# Mutating a nanobody against a cupin

Our target is a cupin from the Terrabacteria group, with this sequence: MNMLPASLVEIGASFAQTYQPVLDFHGWKVAMLRHFDVVAPETFYRVERHWNTNEVFILSAGQADLIICEGDAKPTTAHVFPMQLNVAYNIQQSVWHHVVMSPDAHIILFERSETSLETTDYAELPADVVTRIKAQFTVKLSVG

Our starting nanobody, numbered sequentially along its chain, is: EVQLVESGGGLVQAGGSLRLSCVASGITGGLKWMAWYRQPPGNERDWVATILGDKPYYADSVKGRFTVSRDNAKNTLYLQMNSLEPEDTATYYCWDRDRDIWGQGTLVTVSS

Here is the predicted structure of the unmutated complex.
Amino acid sequence: MNMLPASLVEIGASFAQTYQPVLDFHGWKVAMLRHFDVVAPETFYRVERHWNTNEVFILSAGQADLIICEGDAKPTTAHVFPMQLNVAYNIQQSVWHHVVMSPDAHIILFERSETSLETTDYAELPADVVTRIKAQFTVKLSVG
Amino acid sequence: EVQLVESGGGLVQAGGSLRLSCVASGITGGLKWMAWYRQPPGNERDWVATILGDKPYYADSVKGRFTVSRDNAKNTLYLQMNSLEPEDTATYYCWDRDRDIWGQGTLVTVSS
């Protein structure tokens, strides 16, 4: 990395196989999201929503499926949407969602800095619903 | 307050085995999603294995060599590591996803 003063250009990068915030500015954070257990297709069983932020996802490498559920208090109809490279998906505040990723996938993520467990809801889906959603994934499961 | 404490790390020859433990204390609910991560020297933290309920999941690099398990009566997560390679050298961390709590880590060193 170039040795520029942070007062001129703040540089953030991560290659960690996890969710990693890399920049935080003006109430927003930029994060790098790579494959780990939480976003593996095989571990999918619930969806989440955030009360105080949209989430913008940009797929920059690999494959990913975005799961979006209708409903308010509880998720209802689920949609599985294969993400396209270099397209921005602006998931609206309080929308039930999840993403599953291939091992080589990378998503650049934007959300409000104050997002926390206290501002996040989770909803487990019925086993038959999970099975039907997984059957729609375009992300290939790991070969054992 | 919930705390996770890892133990069982140490120095082992390549081809050897170790069993790591992660004891959770202060739990006021169930432990559903527990995972092992590792941070090799000079590198970032990587996923190793997860247990979700009773179902285990593994990163490709450890499949067939590592086994994750749990003892709910003891609030303890285990990682049995077999056929260890020098590339497995790392500090191993336990993670409780729902509480977003990490242990302090236990160092595993695998010598040639």

Every structure and outcome here is computed rather than measured, so real binding may differ.

## Round 1: L52->F/D98->E

We begin with two mutations in the binder, L52->F in CDR2 and D98->E in CDR3, and together they outperform the starting design in silico. L52 rests against the target's Y45, while the larger phenylalanine covers both Y45 and T43. D98 forms a salt bridge with the target's R46. Glutamate, one carbon longer, keeps that bridge and adds a hydrogen bond to Y45, although it also approaches the negative charge of the target's E124.

In the binder's framework, W47 gains a backbone-to-backbone hydrogen bond with target Q17, and E44 picks up target Q20 while losing its hydrogen bond to the backbone of A16. We cannot divide the credit between the mutations. Both carry forward into the parent, our name for the best design so far.

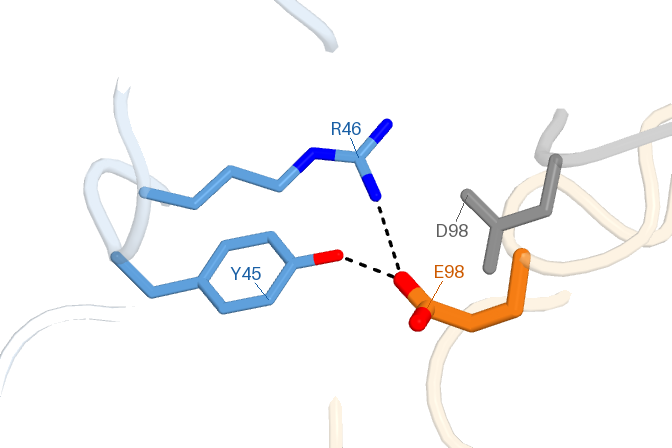
D98->E beside target Y45 and R46, with the old side chain in gray, the new one in orange and the target's residues in blue. Throughout, dashed lines are the polar contacts of just the one model drawn; the text counts only contacts that most of the models share.

## Round 2: Y57->L

Next comes Y57->L in CDR2, which performs about on a par with the parent in silico. Tyrosine lies against the target's E42 and T43, and so does leucine, which suggests that the ring and hydroxyl are dispensable. Elsewhere, the binder's W47 gains contact with target H35, but K32 loses its contacts with target Y45 and E124, and E98 loses its hydrogen bond to Y45. The parent keeps its tyrosine.

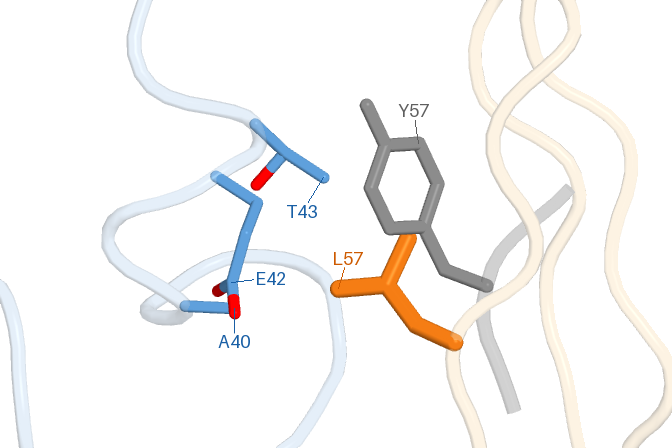
Y57->L with target residues A40, E42 and T43.

## Round 3: Y57->T

At the same position, Y57->T underperforms the parent in silico by a wide margin. The model cannot place this binder with confidence, so we have no new contacts to inspect. Compare it with leucine, though. Threonine is shorter and more polar, and may offer too little surface to cover the target's E42 and T43.

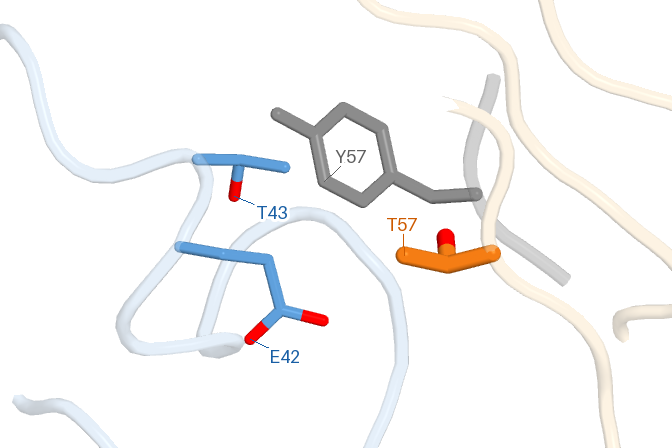
Y57->T next to target E42 and T43.

## Round 4: T50->R

With T50->R, also in CDR2, the design falls far below the parent in silico. T50 sits against the target's D37 and hydrogen-bonds to it. You might expect arginine to suit an aspartate, yet no reliable complex emerges. The binder's W33, Y37 and W47 already surround D37, so there may simply be no room for such a long side chain.

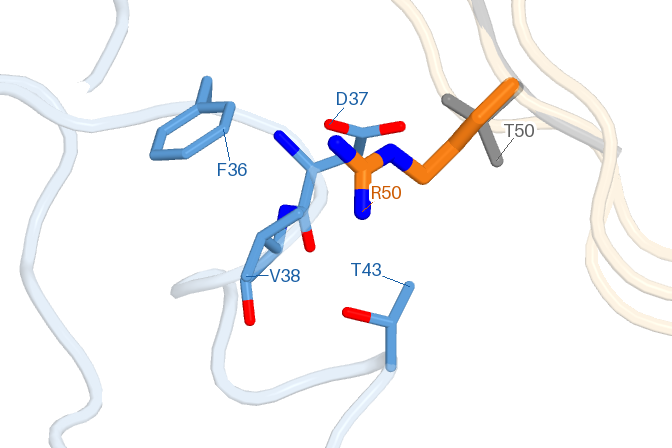
T50->R, laid onto the parent's pose, with target F36, D37, V38 and T43.

## Round 5: R97->I

Over in CDR3, R97->I heavily underperforms in silico. The parent's R97 leans on the target's V38 and lies near the positive charge of target R46. On paper, isoleucine suits valine and removes a repulsion, but the predicted binding mode becomes uncertain. Arginine's length or charge apparently matters in a way these contacts do not explain.

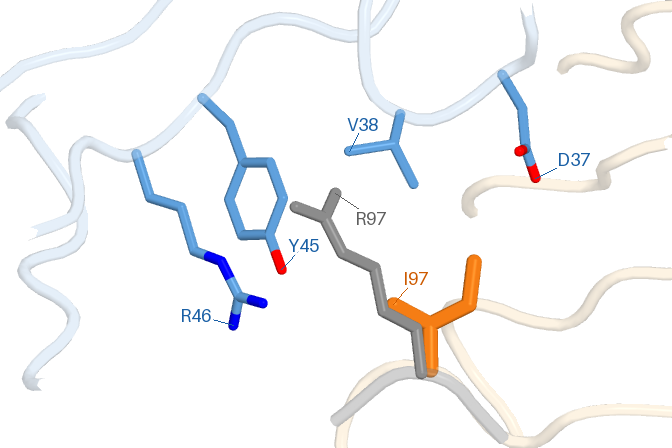
R97->I on the parent's pose, among target D37, V38, Y45 and R46.

## Round 6: T50->Y/R97->F

Now take T50->Y/R97->F, a pair that greatly underperforms the parent in silico. Aromatic rings replace both the threonine bonded to target D37 and the arginine beside target V38, and we get no dependable structure. Crowding at position 50 is plausible, as is a cost for losing arginine, but this round cannot separate the two.

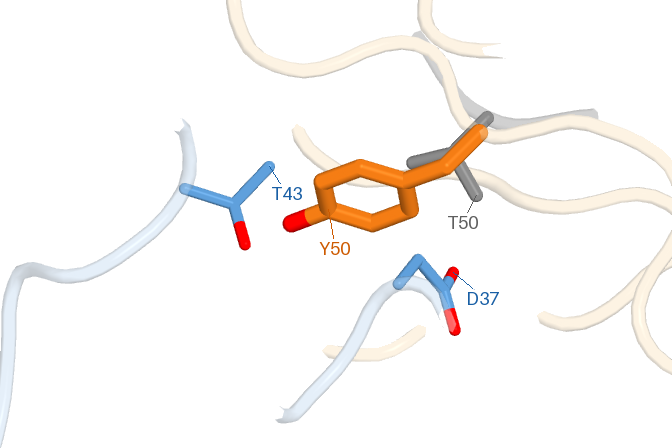
T50->Y superimposed on the parent's pose, near target D37 and T43.

## Round 7: F52->L/R97->Q

The combination F52->L/R97->Q also leaves us well behind the parent in silico. Position 52 returns to leucine, which in the starting design touches target Y45 but not T43. Glutamine keeps position 97 polar, while shortening it and removing its charge. The model finds no convincing placement. Since the starting design docks with leucine, we may suspect the glutamine, although neither mutation is tested alone.

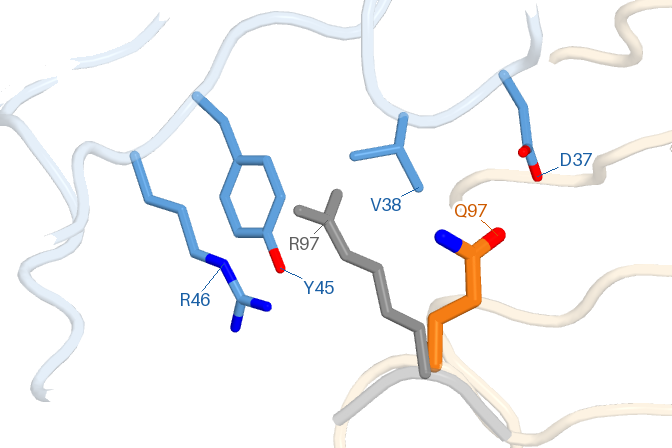
R97->Q laid onto the parent's pose, with target D37, V38, Y45 and R46.

## Round 8: F52->T

What about F52->T? It underperforms severely in silico. The parent's phenylalanine spreads a broad nonpolar face across the target's T43 and Y45, and with threonine the binder's position is no longer well defined. Both leucine and phenylalanine reach Y45, so a reasonable reading is that this CDR2 site needs hydrophobic bulk.

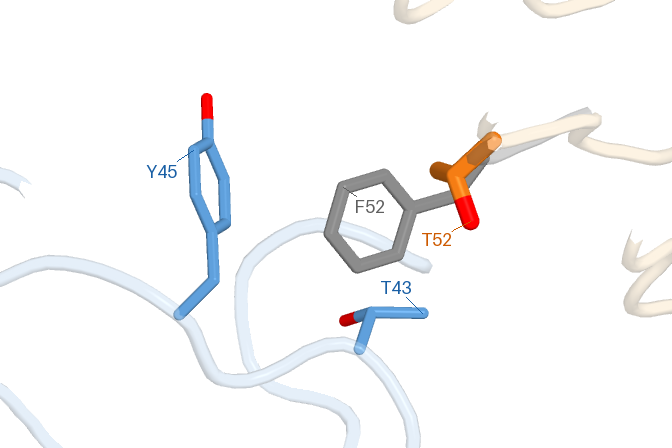
F52->T beside target T43 and Y45.

## Round 9: D100->I

In CDR3, D100->I underperforms the parent in silico, again by a long way. This time we have contacts to compare. Aspartate lies against the target's L117, and so does isoleucine, which looks like the more natural partner. However, the binder's W47 loses its backbone hydrogen bond to target Q17 and W95 comes away from target V38, while E44 gains packing and a hydrogen bond at target S14. The cost may therefore come from a shift in how the whole binder sits.

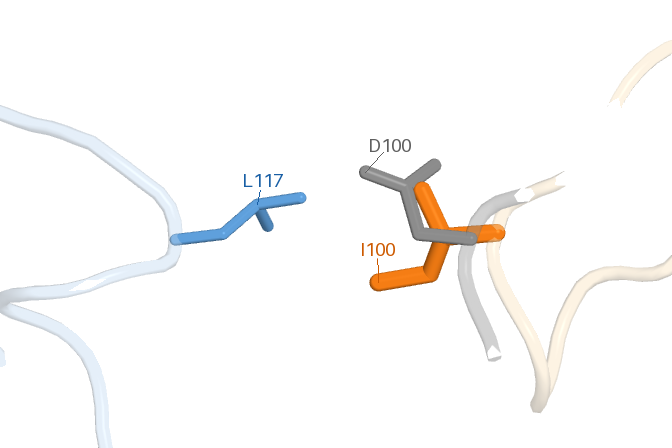
D100->I next to target L117.

## Round 10: T50->N

Back in CDR2, T50->N fares far worse than the parent in silico. Asparagine is a much gentler substitution than arginine and could, in principle, still donate a hydrogen bond to the target's D37. Even so, the model cannot settle on a complex. Polarity alone seems insufficient, and threonine's shape and the placement of its hydroxyl probably count.

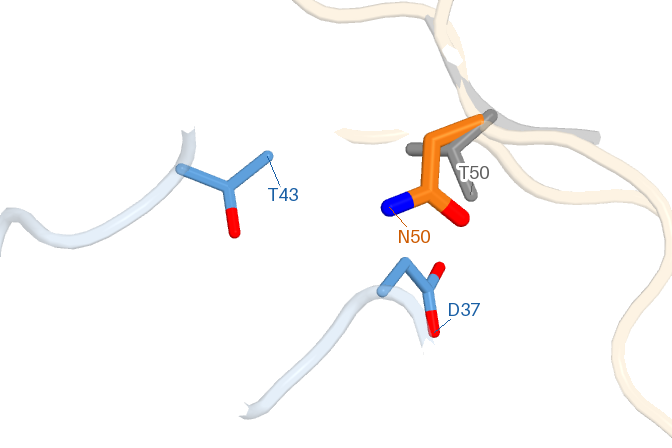
T50->N on the parent's pose, with target D37 and T43.

## Round 11: D100->V

The mutation D100->V sharply underperforms in silico. Valine only grazes the target's L117, where aspartate makes fuller contact. The binder also loses the salt bridge from K32 to target E124 and the contact from W95 to target V38. Two branched hydrophobic residues have now disturbed contacts elsewhere, so aspartate may help hold CDR3 in shape.

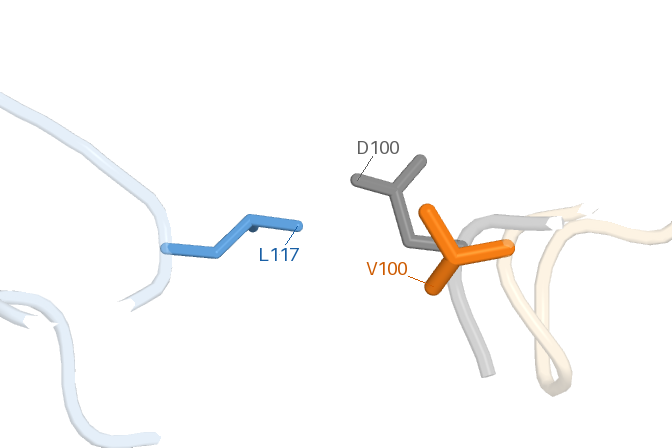
D100->V alongside target L117.

## Round 12: E98->Q

With E98->Q in CDR3, the design underperforms the parent by a large margin in silico. Glutamine has nearly the same shape as glutamate and could still hydrogen-bond to target Y45, but it cannot form the salt bridge to target R46. No trustworthy pose results. Since aspartate and glutamate both make that bridge, the negative charge seems worth more in this parent than relief from the repulsion with target E124.

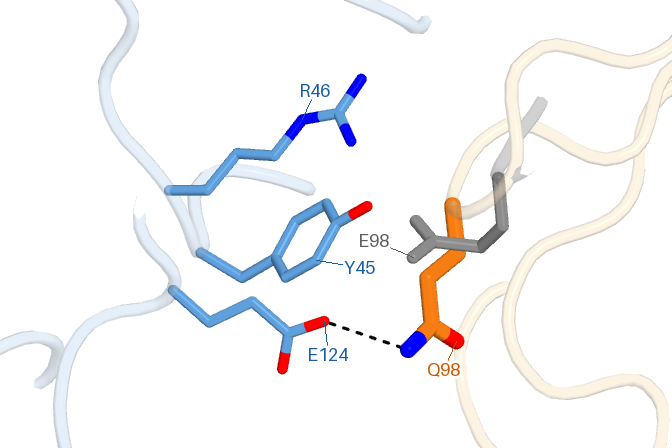
E98->Q among target Y45, R46 and E124.

## Round 13: T50->P

Now consider T50->P, which drops far below the parent in silico. Proline is compact, but it has no hydroxyl to offer the target's D37, and it removes a backbone hydrogen-bond donor and constrains the chain at the start of CDR2. Any of these could matter, and the predicted complex is too uncertain to say which.

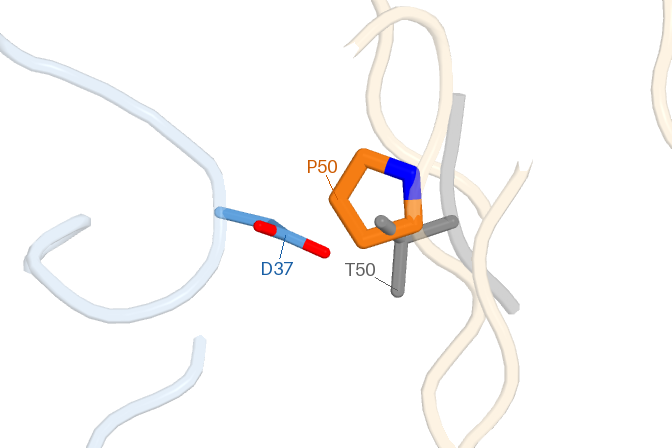
T50->P overlaid on the parent's pose, beside target D37.

## Round 14: T50->D

Staying at this position, T50->D strongly underperforms in silico. Aspartate is close to threonine in size, but it replaces a hydrogen-bond donor with a negative charge right beside the target's D37. Repulsion is a likely contributor, although we have no reliable structure in which to see it.

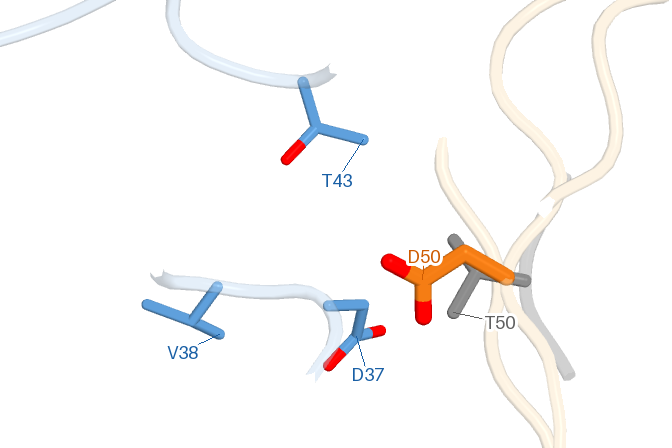
T50->D on the parent's pose, with target D37, V38 and T43.

## Round 15: A35->S

In CDR1, A35->S underperforms the parent dramatically in silico. Alanine only brushes the target's D37, and serine adds just one oxygen, yet the model loses confidence in the docking. So slight a contact does not explain the result. Perhaps a hydroxyl is hard to accommodate in this part of the binder.

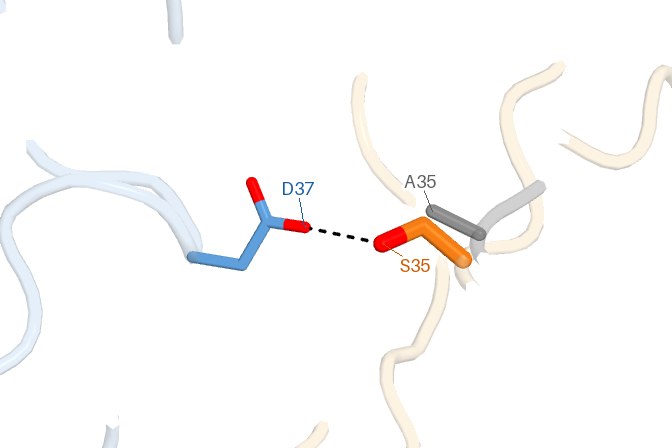
A35->S near target D37.

## Round 16: W95->A

Returning to CDR3, W95->A outperforms the parent in silico. Tryptophan rests on the target's V38, whereas alanine makes no consistent contact with the target. But look at the binder's R97, which leaves V38 and forms a salt bridge with target D37. Removing the bulky ring plausibly gives arginine room to reach that aspartate. The binder's W33 and Y57 also lose contact with target T43, apparently an affordable price. A95 joins F52 and E98 in the new parent.

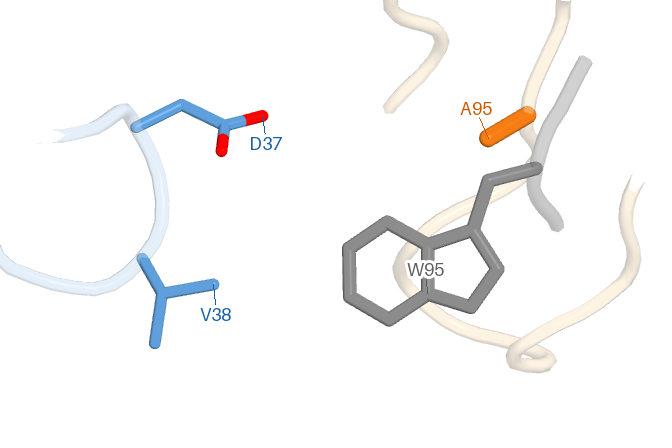
W95->A with target D37 and V38.

## Round 17: Y57->L

We revisit Y57->L with A95 in place, and now it outperforms the parent in silico and is kept. In this background, tyrosine touches only the target's E42, and leucine does the same, so the contacts do not account for the gain. With T43 no longer involved here, a smaller nonpolar side chain may fit more easily along the carbon portion of E42. Notice that the same mutation makes no clear difference in round 2: its value depends on the rest of the binder.

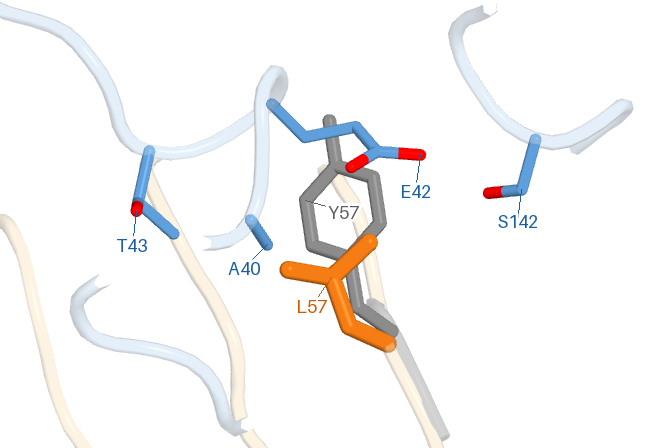
Y57->L with target A40, E42, T43 and S142.

## The combined design: L52->F/Y57->L/W95->A/D98->E

Our best design carries L52->F/Y57->L/W95->A/D98->E. It far outperforms the starting nanobody in silico, and its interface is predicted with confidence.

Here is its sequence: EVQLVESGGGLVQAGGSLRLSCVASGITGGLKWMAWYRQPPGNERDWVATIFGDKPLYADSVKGRFTVSRDNAKNTLYLQMNSLEPEDTATYYCADRERDIWGQGTLVTVSS

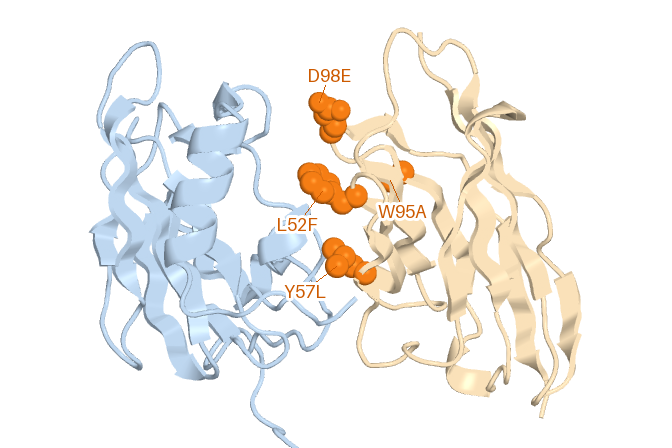
The whole final complex, with the target in pale blue, the binder in pale orange and the side chains that differ from the start as orange spheres.

## What this target wants from a binder

The predictions favor a snug set of partners around the target's D37. The binder's W33, Y37 and T50 hydrogen-bond to it, W47 lies against it, and R97 supplies a salt bridge. They favor threonine at 50, arginine at 97, and alanine at both 35 and 95.

Around the target's E42, T43 and Y45, they favor substantial nonpolar side chains, with phenylalanine at binder position 52 and leucine at 57. The binder's K55 also touches E42, while K32 rests on Y45 and pairs with target E124. The framework contributes too, with E44 hydrogen-bonding to target S14, and D46 and W47 to the backbone of target Q17.

In CDR3, the predictions favor acidic residues at 98 and 100. Take the explanation for E98 cautiously, because its bonds to target R46 and Y45 do not appear in the final model.

What they disfavor is bulk, charge, proline or even asparagine at 50, threonine at 52 or 57, serine at 35, glutamine at 98, and branched hydrophobic residues at 97 or 100, even when the neighboring target residue is itself hydrophobic.